Mutations in a minibinder against a DNA-directed RNA polymerase subunit

The target was a subunit of DNA-directed RNA polymerase from a bilaterian animal, possibly a single domain of it. The site consisted mostly of β-strands, together with a helix and several loops, and offered both nonpolar and charged side chains.

Target sequence: MFYHISLEHEILLHPRYFGPNLLNTVKQKLFTEVEGTCTGKYGFVIAVTTIDNIGAGVIQPGRGFVLYPVKYKAIVFRPFKGEVVDAVVTQVNKVGLFTEIGPMSCFISRHSIPSEMEFDPNSNPPCYKTMDEDIVIQQEDDIRLKIVGTRVDKNDIFAIGSLMDDYLGLVS

Starting binder, 67 residues with three helices: DDDNRAKPLEQAYRMLMDLLEEIAKEGGKFRSKEQIEYMKSIARFPKKQIDYNKKYGLKDGAEILNQ

This is the structural model for those sequences.
């Protein structure tokens, strides 16, 4: 779920920042540019822990901007199949539940929702509920799900989840 | 070689909390309030999973993947 890994990022820097403040400027730009982003392969960058190396700058054609290669370590969030996580429901419809696991989107197909829960399109907001209405799942609810798969796109990762187990479902 | 292996959730939680403490000591010099609040929101995620695993006698997903 969480990993501490080595990454690289390129920082484009205006010449006005050359001098004794260079390191502070590079730190601030690095953190702003990478933290909260998805790298696809490595998941979501949560926090930079160390800057290992700021390489030699490469002067760019034109305005004299300099490109610095930066090697750093970061904590990343990359859930895998089989993990059990808490999520917030963002949308409920007839095909399933759309949820967010921190920075990552997760979809739960209605076929991965226990059959005793039925979709009610006429409630406001729409929900899945048991016949006796003891359990109701709707937008903004906290749920516990199992990740059954993930898909990696260029700059995004999303998950497919399931509620098909006794310890899964609505959380308080 | 830990770079490509899952970390135990308790270790990940401790790393995030240690980093947030260091940021507080620096007065948030290199990060915006929004970046700090994002880190805090994510830091609560490992704690919820740790509490759940203890309640139901479940193994950490990282431990499973590393076996």
């Amino acid at each position: 779920m969480f990993y501490h890994i080595s990454l690289e990022h390129e920082i484009l820097l205006h010449p006005r920042y050359f001098g004794p403040n260079l390191l502070n400027t590079v730190k601030q730009k690095l953190f702003t540019e990478v933290e909260g982003t998805c790298t696809g392969k490595y998941g979501f960058v949560i926090a930079v822990t160390t800057i290992d190396n700021i390489g030699a700058g490469v002067i760019q054609p034109g305005r004299g901007f300099v490109l610095y290669p930066v090697k750093y370590k970061a904590i990343v969030f990359r859930p895998f199949k089989g993990e059990v996580v808490d999520a917030v429901v963002t949308q409920v419809n007839k095909v399933g539940l759309f949820t967010e696991i921190g920075p990552m989107s997760c979809f739960i197909s209605r076929h991965s929702i226990p059959s005793e829960m039925e979709f009610d399109p006429n409630s406001n907001p729409p929900c899945y509920k048991t016949m006796d209405e003891d359990i109701v799942i709707q937008q903004e609810d906290d749920i516990r799900l199992k990740i059954v798969g993930t898909r990696v796109d260029k700059n995004d990762i999303f998950a497919i989840g399931s509620l098909m187990d006794d310890y899964l479902g609505l959380v308080s | 070689d830990d770079d490509n292996r899952a970390k135990p959730l308790e270790q990940a939680y401790r790393m995030l909390m240690d980093l947030l403490e260091e940021i507080a000591k620096e007065g948030g010099k290199f990060r915006s309030k929004e970046q700090i609040e994002y880190m805090k929101s994510i830091a609560r995620f490992p704690k919820k999973q740790i509490d759940y695993n203890k309640k139901y006698g479940l193994k950490d997903g990282a431990e499973i993947l590393n076996q």

All structures and binding effects here were model predictions, and experiments might show something different. Each variant was made from the best design so far, called the baseline, and compared with it.

Variant 1. With Lys48 to Glu, the prediction was that the binder might well bind the target just as before. In binder helix 2, lysine had grazed target Asp86, while glutamate grazed target Arg144. Binder Asn4 gained contact with target Ser6, but binder Met15 left target Ile75 and binder Gln49 lost its hydrogen bond to the target's Val84 backbone. The charge reversal was not kept.

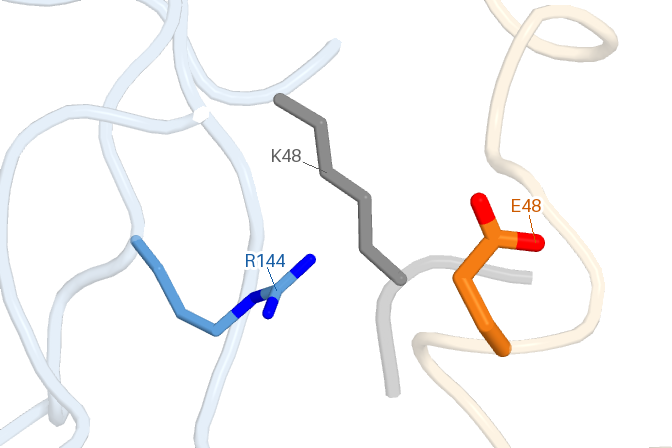
Lys48 to Glu near target Arg144, with the old binder overlaid on the new pose, the old side chain in gray, the new one in orange and the target residue in blue. These views use one predicted model apiece and draw its polar contacts as dashes; the text follows the consensus of the predictions, so the two can differ.

Variant 2. Against the baseline, Lys7 to Glu was predicted to leave binding unchanged. Lysine, in the binder's opening loop, had rested against target Phe2, whereas glutamate only brushed target Phe2, Tyr3 and His4. The lysine's packing seemed to contribute little, and the baseline stood.

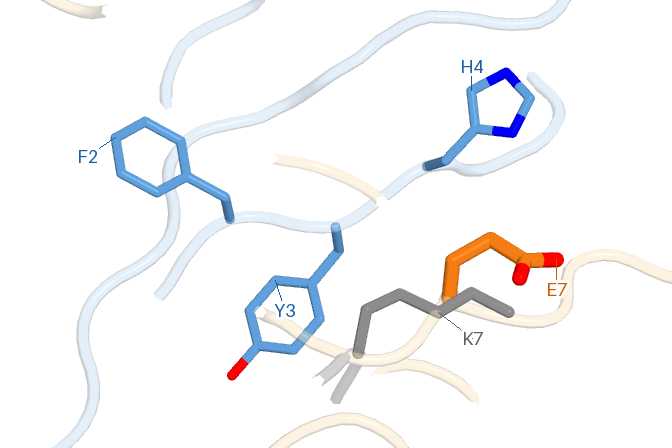
Lys7 to Glu beside target Phe2, Tyr3 and His4.

Variant 3. Carrying Leu58 to Lys, the modelled complex appeared as stable as the baseline. This binder loop residue had lacked a steady partner, and lysine only just reached target Glu83. The binder's Met15 contact with target Ile75 and its Gln49 bond to target Val84 were again lost. So faint a meeting of opposite charges apparently offered no net gain, and Leu58 stayed.

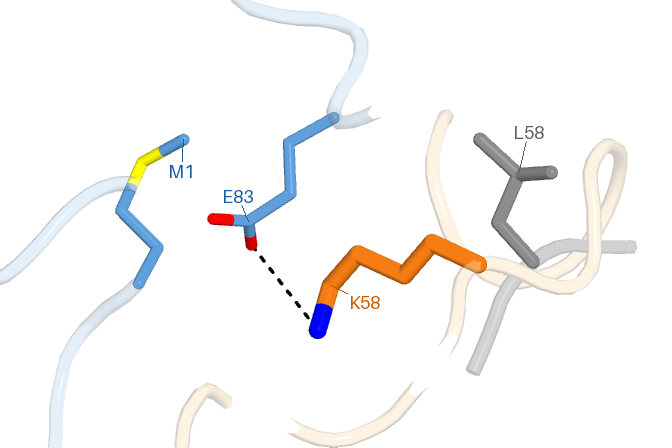
Leu58 to Lys near target Met1 and Glu83, with the old binder overlaid on the new pose.

Variant 4. With Lys48 to His, the binder was expected to bind much as before. Histidine hydrogen-bonded to target Asp86 and Arg144, where lysine had only skimmed Asp86. Exposed hydrogen bonds compete with water, which may be why these brought no advantage. Lys48 was retained.

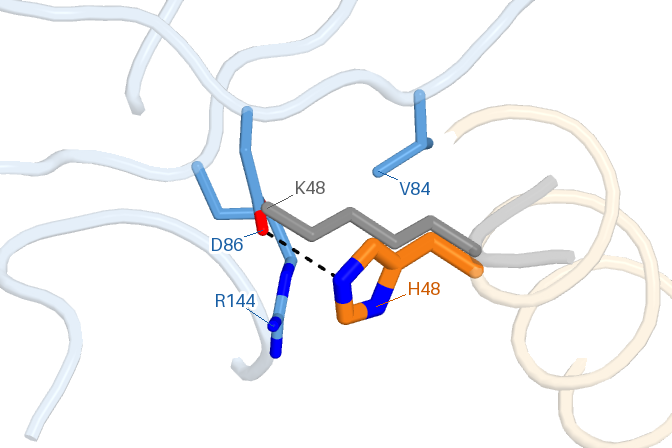
Lys48 to His near target Val84, Asp86 and Arg144, with the old binder overlaid on the new pose.

Variant 5. Against the baseline, Gln35 to Leu was predicted to make a poorer binder. From binder helix 2, glutamine had hydrogen-bonded to target Glu35 and the backbone of target Phe31. The variant could not be placed reliably on the target, so its contacts were unknown. A leucine side chain can form neither bond, a plausible cause of the decline, and the mutation was dropped.

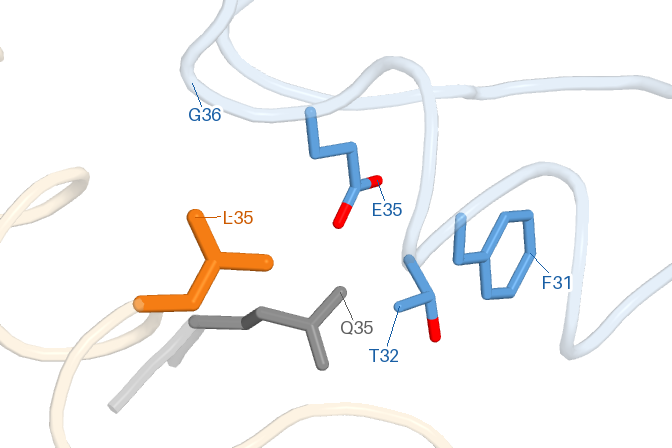
Gln35 to Leu with target Phe31, Thr32, Glu35 and Gly36.

Variant 6. Carrying Ala12 to Ile, the modelled complex appeared far more stable than the baseline. Alanine, in binder helix 1, had reached only target Phe2, while isoleucine spanned target Phe2 and Ile75. The larger branched side chain probably filled space between these two nonpolar residues. Elsewhere, binder Asp3 gained a hydrogen bond to the target's Ser6 backbone, binder Ala6 met target Met1, and binder Lys48 formed a salt bridge with target Asp142, although binder Ile42 left target Phe2. This variant became the baseline.

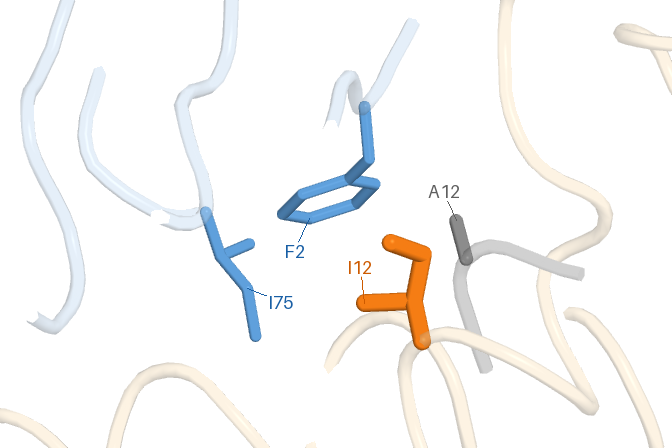
Ala12 to Ile with target Phe2 and Ile75.

Variant 7. With Leu9 to Phe and Tyr52 to Ser, the prediction was that the binder might well bind more avidly. In binder helix 1, Leu9 had contacted target Phe2, and the broader ring also covered target Met1. In helix 2, Tyr52 had lain against target Arg144 and Val171, whereas the small serine hydrogen-bonded to target Asp86 and Arg144. Binder Tyr56 now met target Val171 and binder Leu58 met target Arg144, while binder Ala6 and Leu65 lost touch with target Met1. Either mutation, or both, could have produced the gain, and they entered the baseline together.

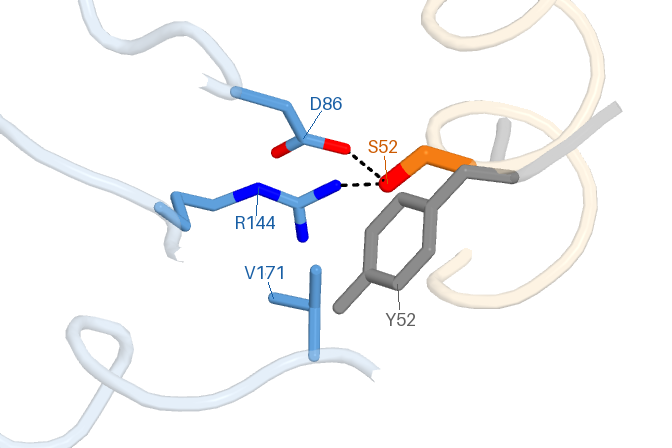
Tyr52 to Ser with target Asp86, Arg144 and Val171.

Variant 8. Against the baseline, Gly61 to Asn was predicted to make a better binder. Glycine, in binder helix 3, had made no lasting contact. Asparagine hydrogen-bonded to Glu83 and the Val84 backbone in a target strand. Its amide can both donate and accept hydrogen bonds, which likely suited these polar groups, and Asn61 was carried forward.

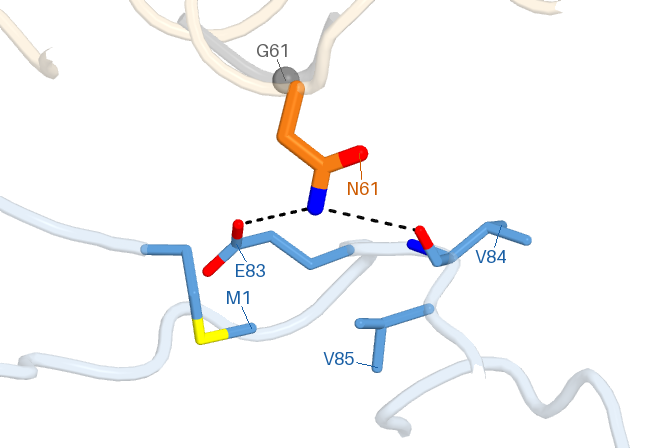
Gly61 to Asn with target Met1, Glu83, Val84 and Val85.

Variant 9. Carrying Phe9 to Trp, the computed complex appeared as stable as the baseline. Tryptophan kept the helix 1 contacts with target Met1 and Phe2 and extended to target Val85. Phenylalanine perhaps already covered the useful nonpolar surface, and it remained in place.

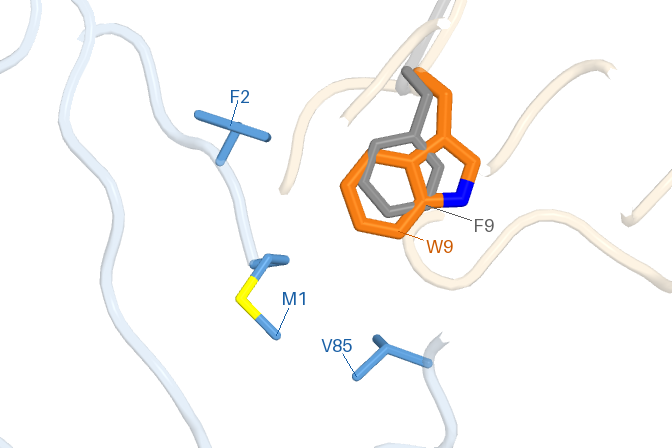
Phe9 to Trp with target Met1, Phe2 and Val85.

Variant 10. With Ile12 to Phe, the binder was expected to bind less avidly. The ring still touched target Phe2 and Ile75, and binder Lys7 gained packing against Phe2. However, binder Leu16 came off target Ile75 and binder Pro46 came off target Phe2. Taken with the alanine result, this suggested a space of limited size, which isoleucine filled and a rigid ring overfilled. Ile12 was kept.

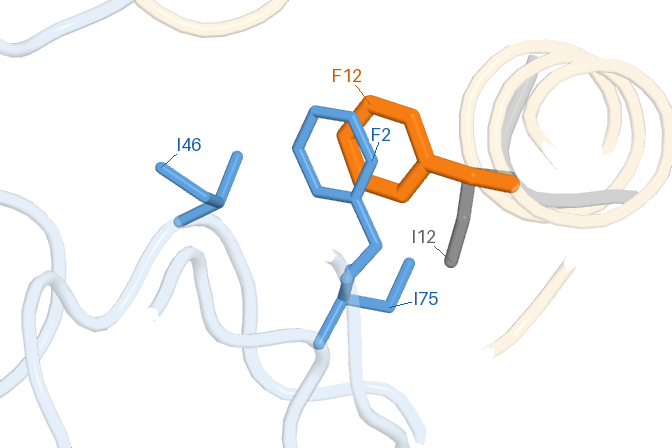
Ile12 to Phe with target Phe2, Ile46 and Ile75.

Variant 11. Against the baseline, Leu65 to Lys was predicted to leave affinity about the same. In binder helix 3, leucine had leaned on target Glu83. Lysine lay against target Phe80 without forming a salt bridge to that glutamate, seemingly an even exchange, and was not adopted.

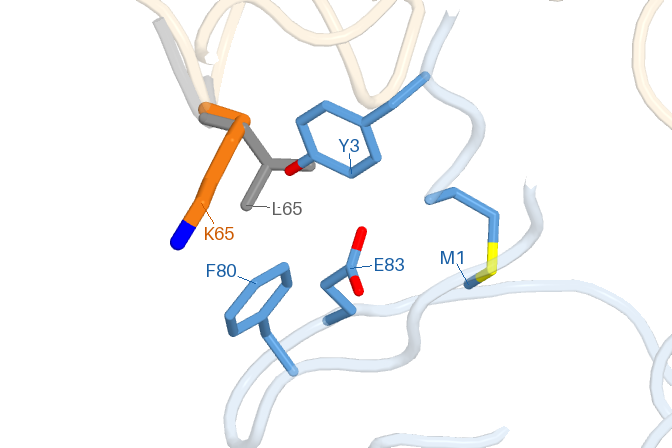
Leu65 to Lys with target Met1, Tyr3, Phe80 and Glu83.

Variant 12. Carrying Lys29 to Thr, the modelled complex appeared no more or less stable than the baseline. This residue, in the loop between binder helices 1 and 2, traded a glancing contact with target Asn24 for one with target Gln28. Neither side chain seemed to engage the target helix enough to matter, and Lys29 stayed.

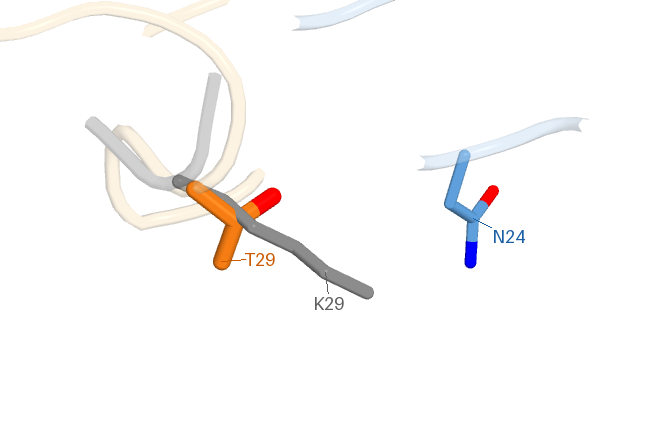
Lys29 to Thr near target Asn24.

Variant 13. With Arg31 to His, the prediction was that the binder might well hold the target as before. From the same loop, arginine had contacted target Phe31 and Glu35, with a salt bridge to Glu35 and a hydrogen bond to the target's Val48 backbone. Histidine kept the Phe31 contact and hydrogen-bonded to Glu35, while binder Phe30 gained contact with target Gln28. These interactions may have offset those lost. The baseline kept Arg31.

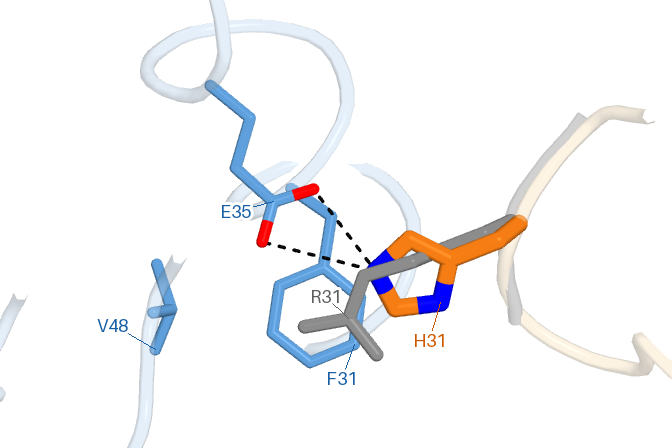
Arg31 to His with target Phe31, Glu35 and Val48.

Variant 14. Against the baseline, Lys55 to Leu was predicted to make a far poorer binder. Lysine, in binder helix 2, had only brushed the target's terminal Ser172, and leucine found no steady partner. In the binder's opening loop, Asp3 lost its contact with target Ile5 and its hydrogen bond to the target's Ser6 backbone, and Lys7 left target Tyr3. The contacts at position 55 did not explain so large a drop. The mutation was discarded.

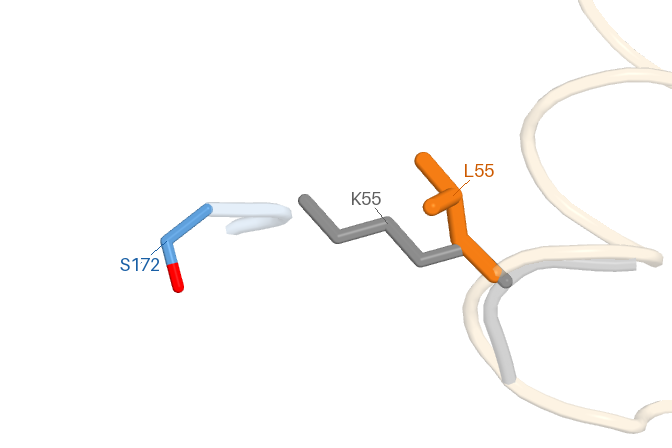
Lys55 to Leu near target Ser172.

Variant 15. Carrying Gln49 to Met, the computed complex appeared as stable as the baseline. Both side chains lay against target Val85 and Asp86 from binder helix 2, but methionine gave up the hydrogen bond to the Asp86 backbone. A new bond from binder Asn53 to target Arg144 may have compensated. Gln49 was retained.

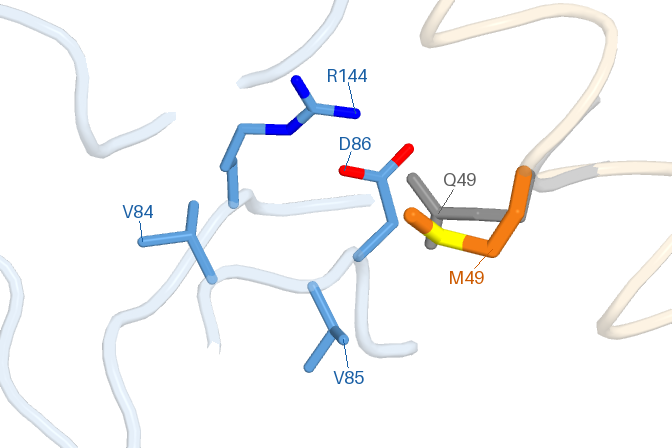
Gln49 to Met with target Val84, Val85, Asp86 and Arg144.

Variant 16. With Arg5 to Met, the binder was expected to bind just as before. Either residue in the opening loop made only marginal contact with target Tyr3, so the charge here probably mattered little. The baseline was unchanged.

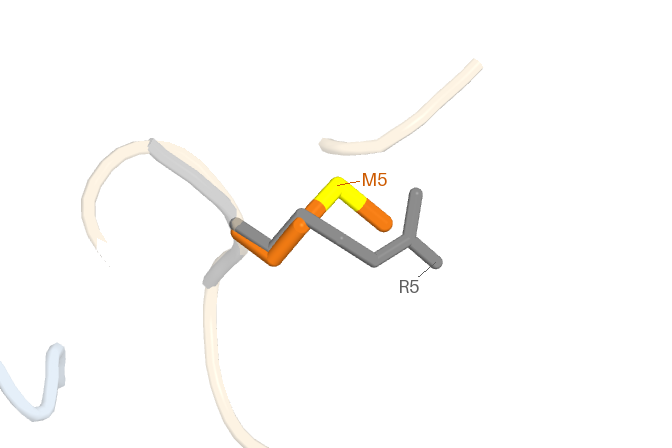
Arg5 to Met, with no target residue near enough to be drawn.

Variant 17. Against the baseline, Phe9 to Val together with Leu58 to Glu was predicted to weaken binding. The shorter valine kept target Phe2 but no longer reached target Met1. Glutamate lost the contact leucine had made with target Arg144, even though glutamate and arginine carry opposite charges. Binder Asn61 also lost its hydrogen bond to target Glu83, while binder Lys48 gained packing against target Asp142. Reduced packing was a likely cause, though the two mutations' effects could not be separated. Neither was kept.

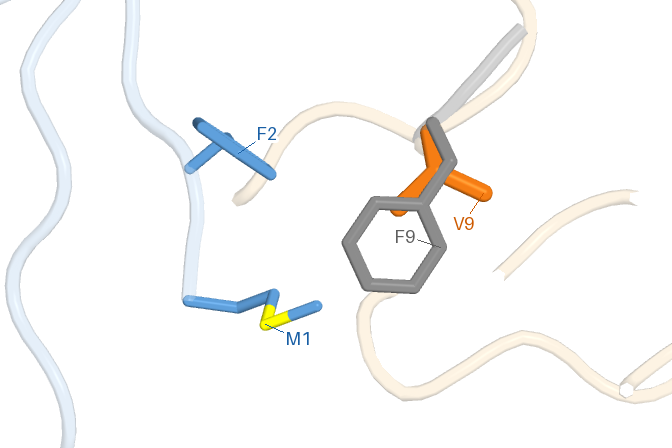
Phe9 to Val with target Met1 and Phe2.

The best design overall was variant 8, which carried Leu9 to Phe, Ala12 to Ile, Tyr52 to Ser and Gly61 to Asn. It was predicted to bind far better than the start, and its interface was modelled with confidence.

Final binder: DDDNRAKPFEQIYRMLMDLLEEIAKEGGKFRSKEQIEYMKSIARFPKKQIDSNKKYGLKDNAEILNQ

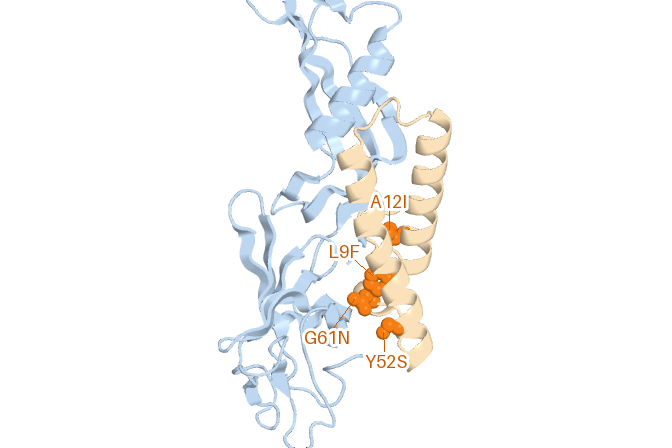
The whole final complex, with the target in pale blue, the binder in pale orange and the side chains that differ from the start as orange spheres.

The predictions favored a closely fitted nonpolar cover over target Met1, Phe2 and Ile75. Binder position 12 did best with isoleucine, alanine apparently being too small and phenylalanine too bulky. Position 9 accepted phenylalanine or tryptophan equally. Binder Met15, Leu16, Ile42, Phe45 and Pro46 completed this surface, although they were never varied.

Around that core, the predictions favored side chains able to hydrogen-bond: binder Gln35 to the backbone of target Phe31, and binder Asn61 to target Glu83 and Val84. Binder Ser52 bonded to target Asp86 and Arg144, but was tried only jointly with Phe9, so its own contribution was unknown. The single substitutions tried at binder positions 5, 7, 29, 31, 48, 49, 58 and 65 made little predicted difference, even when a hydrogen bond was added or removed. The changes to avoid, on these predictions, were leucine in place of Gln35, alanine or phenylalanine at position 12, Val9 combined with Glu58, and leucine in place of Lys55, which was very costly despite that lysine's faint contact with the target.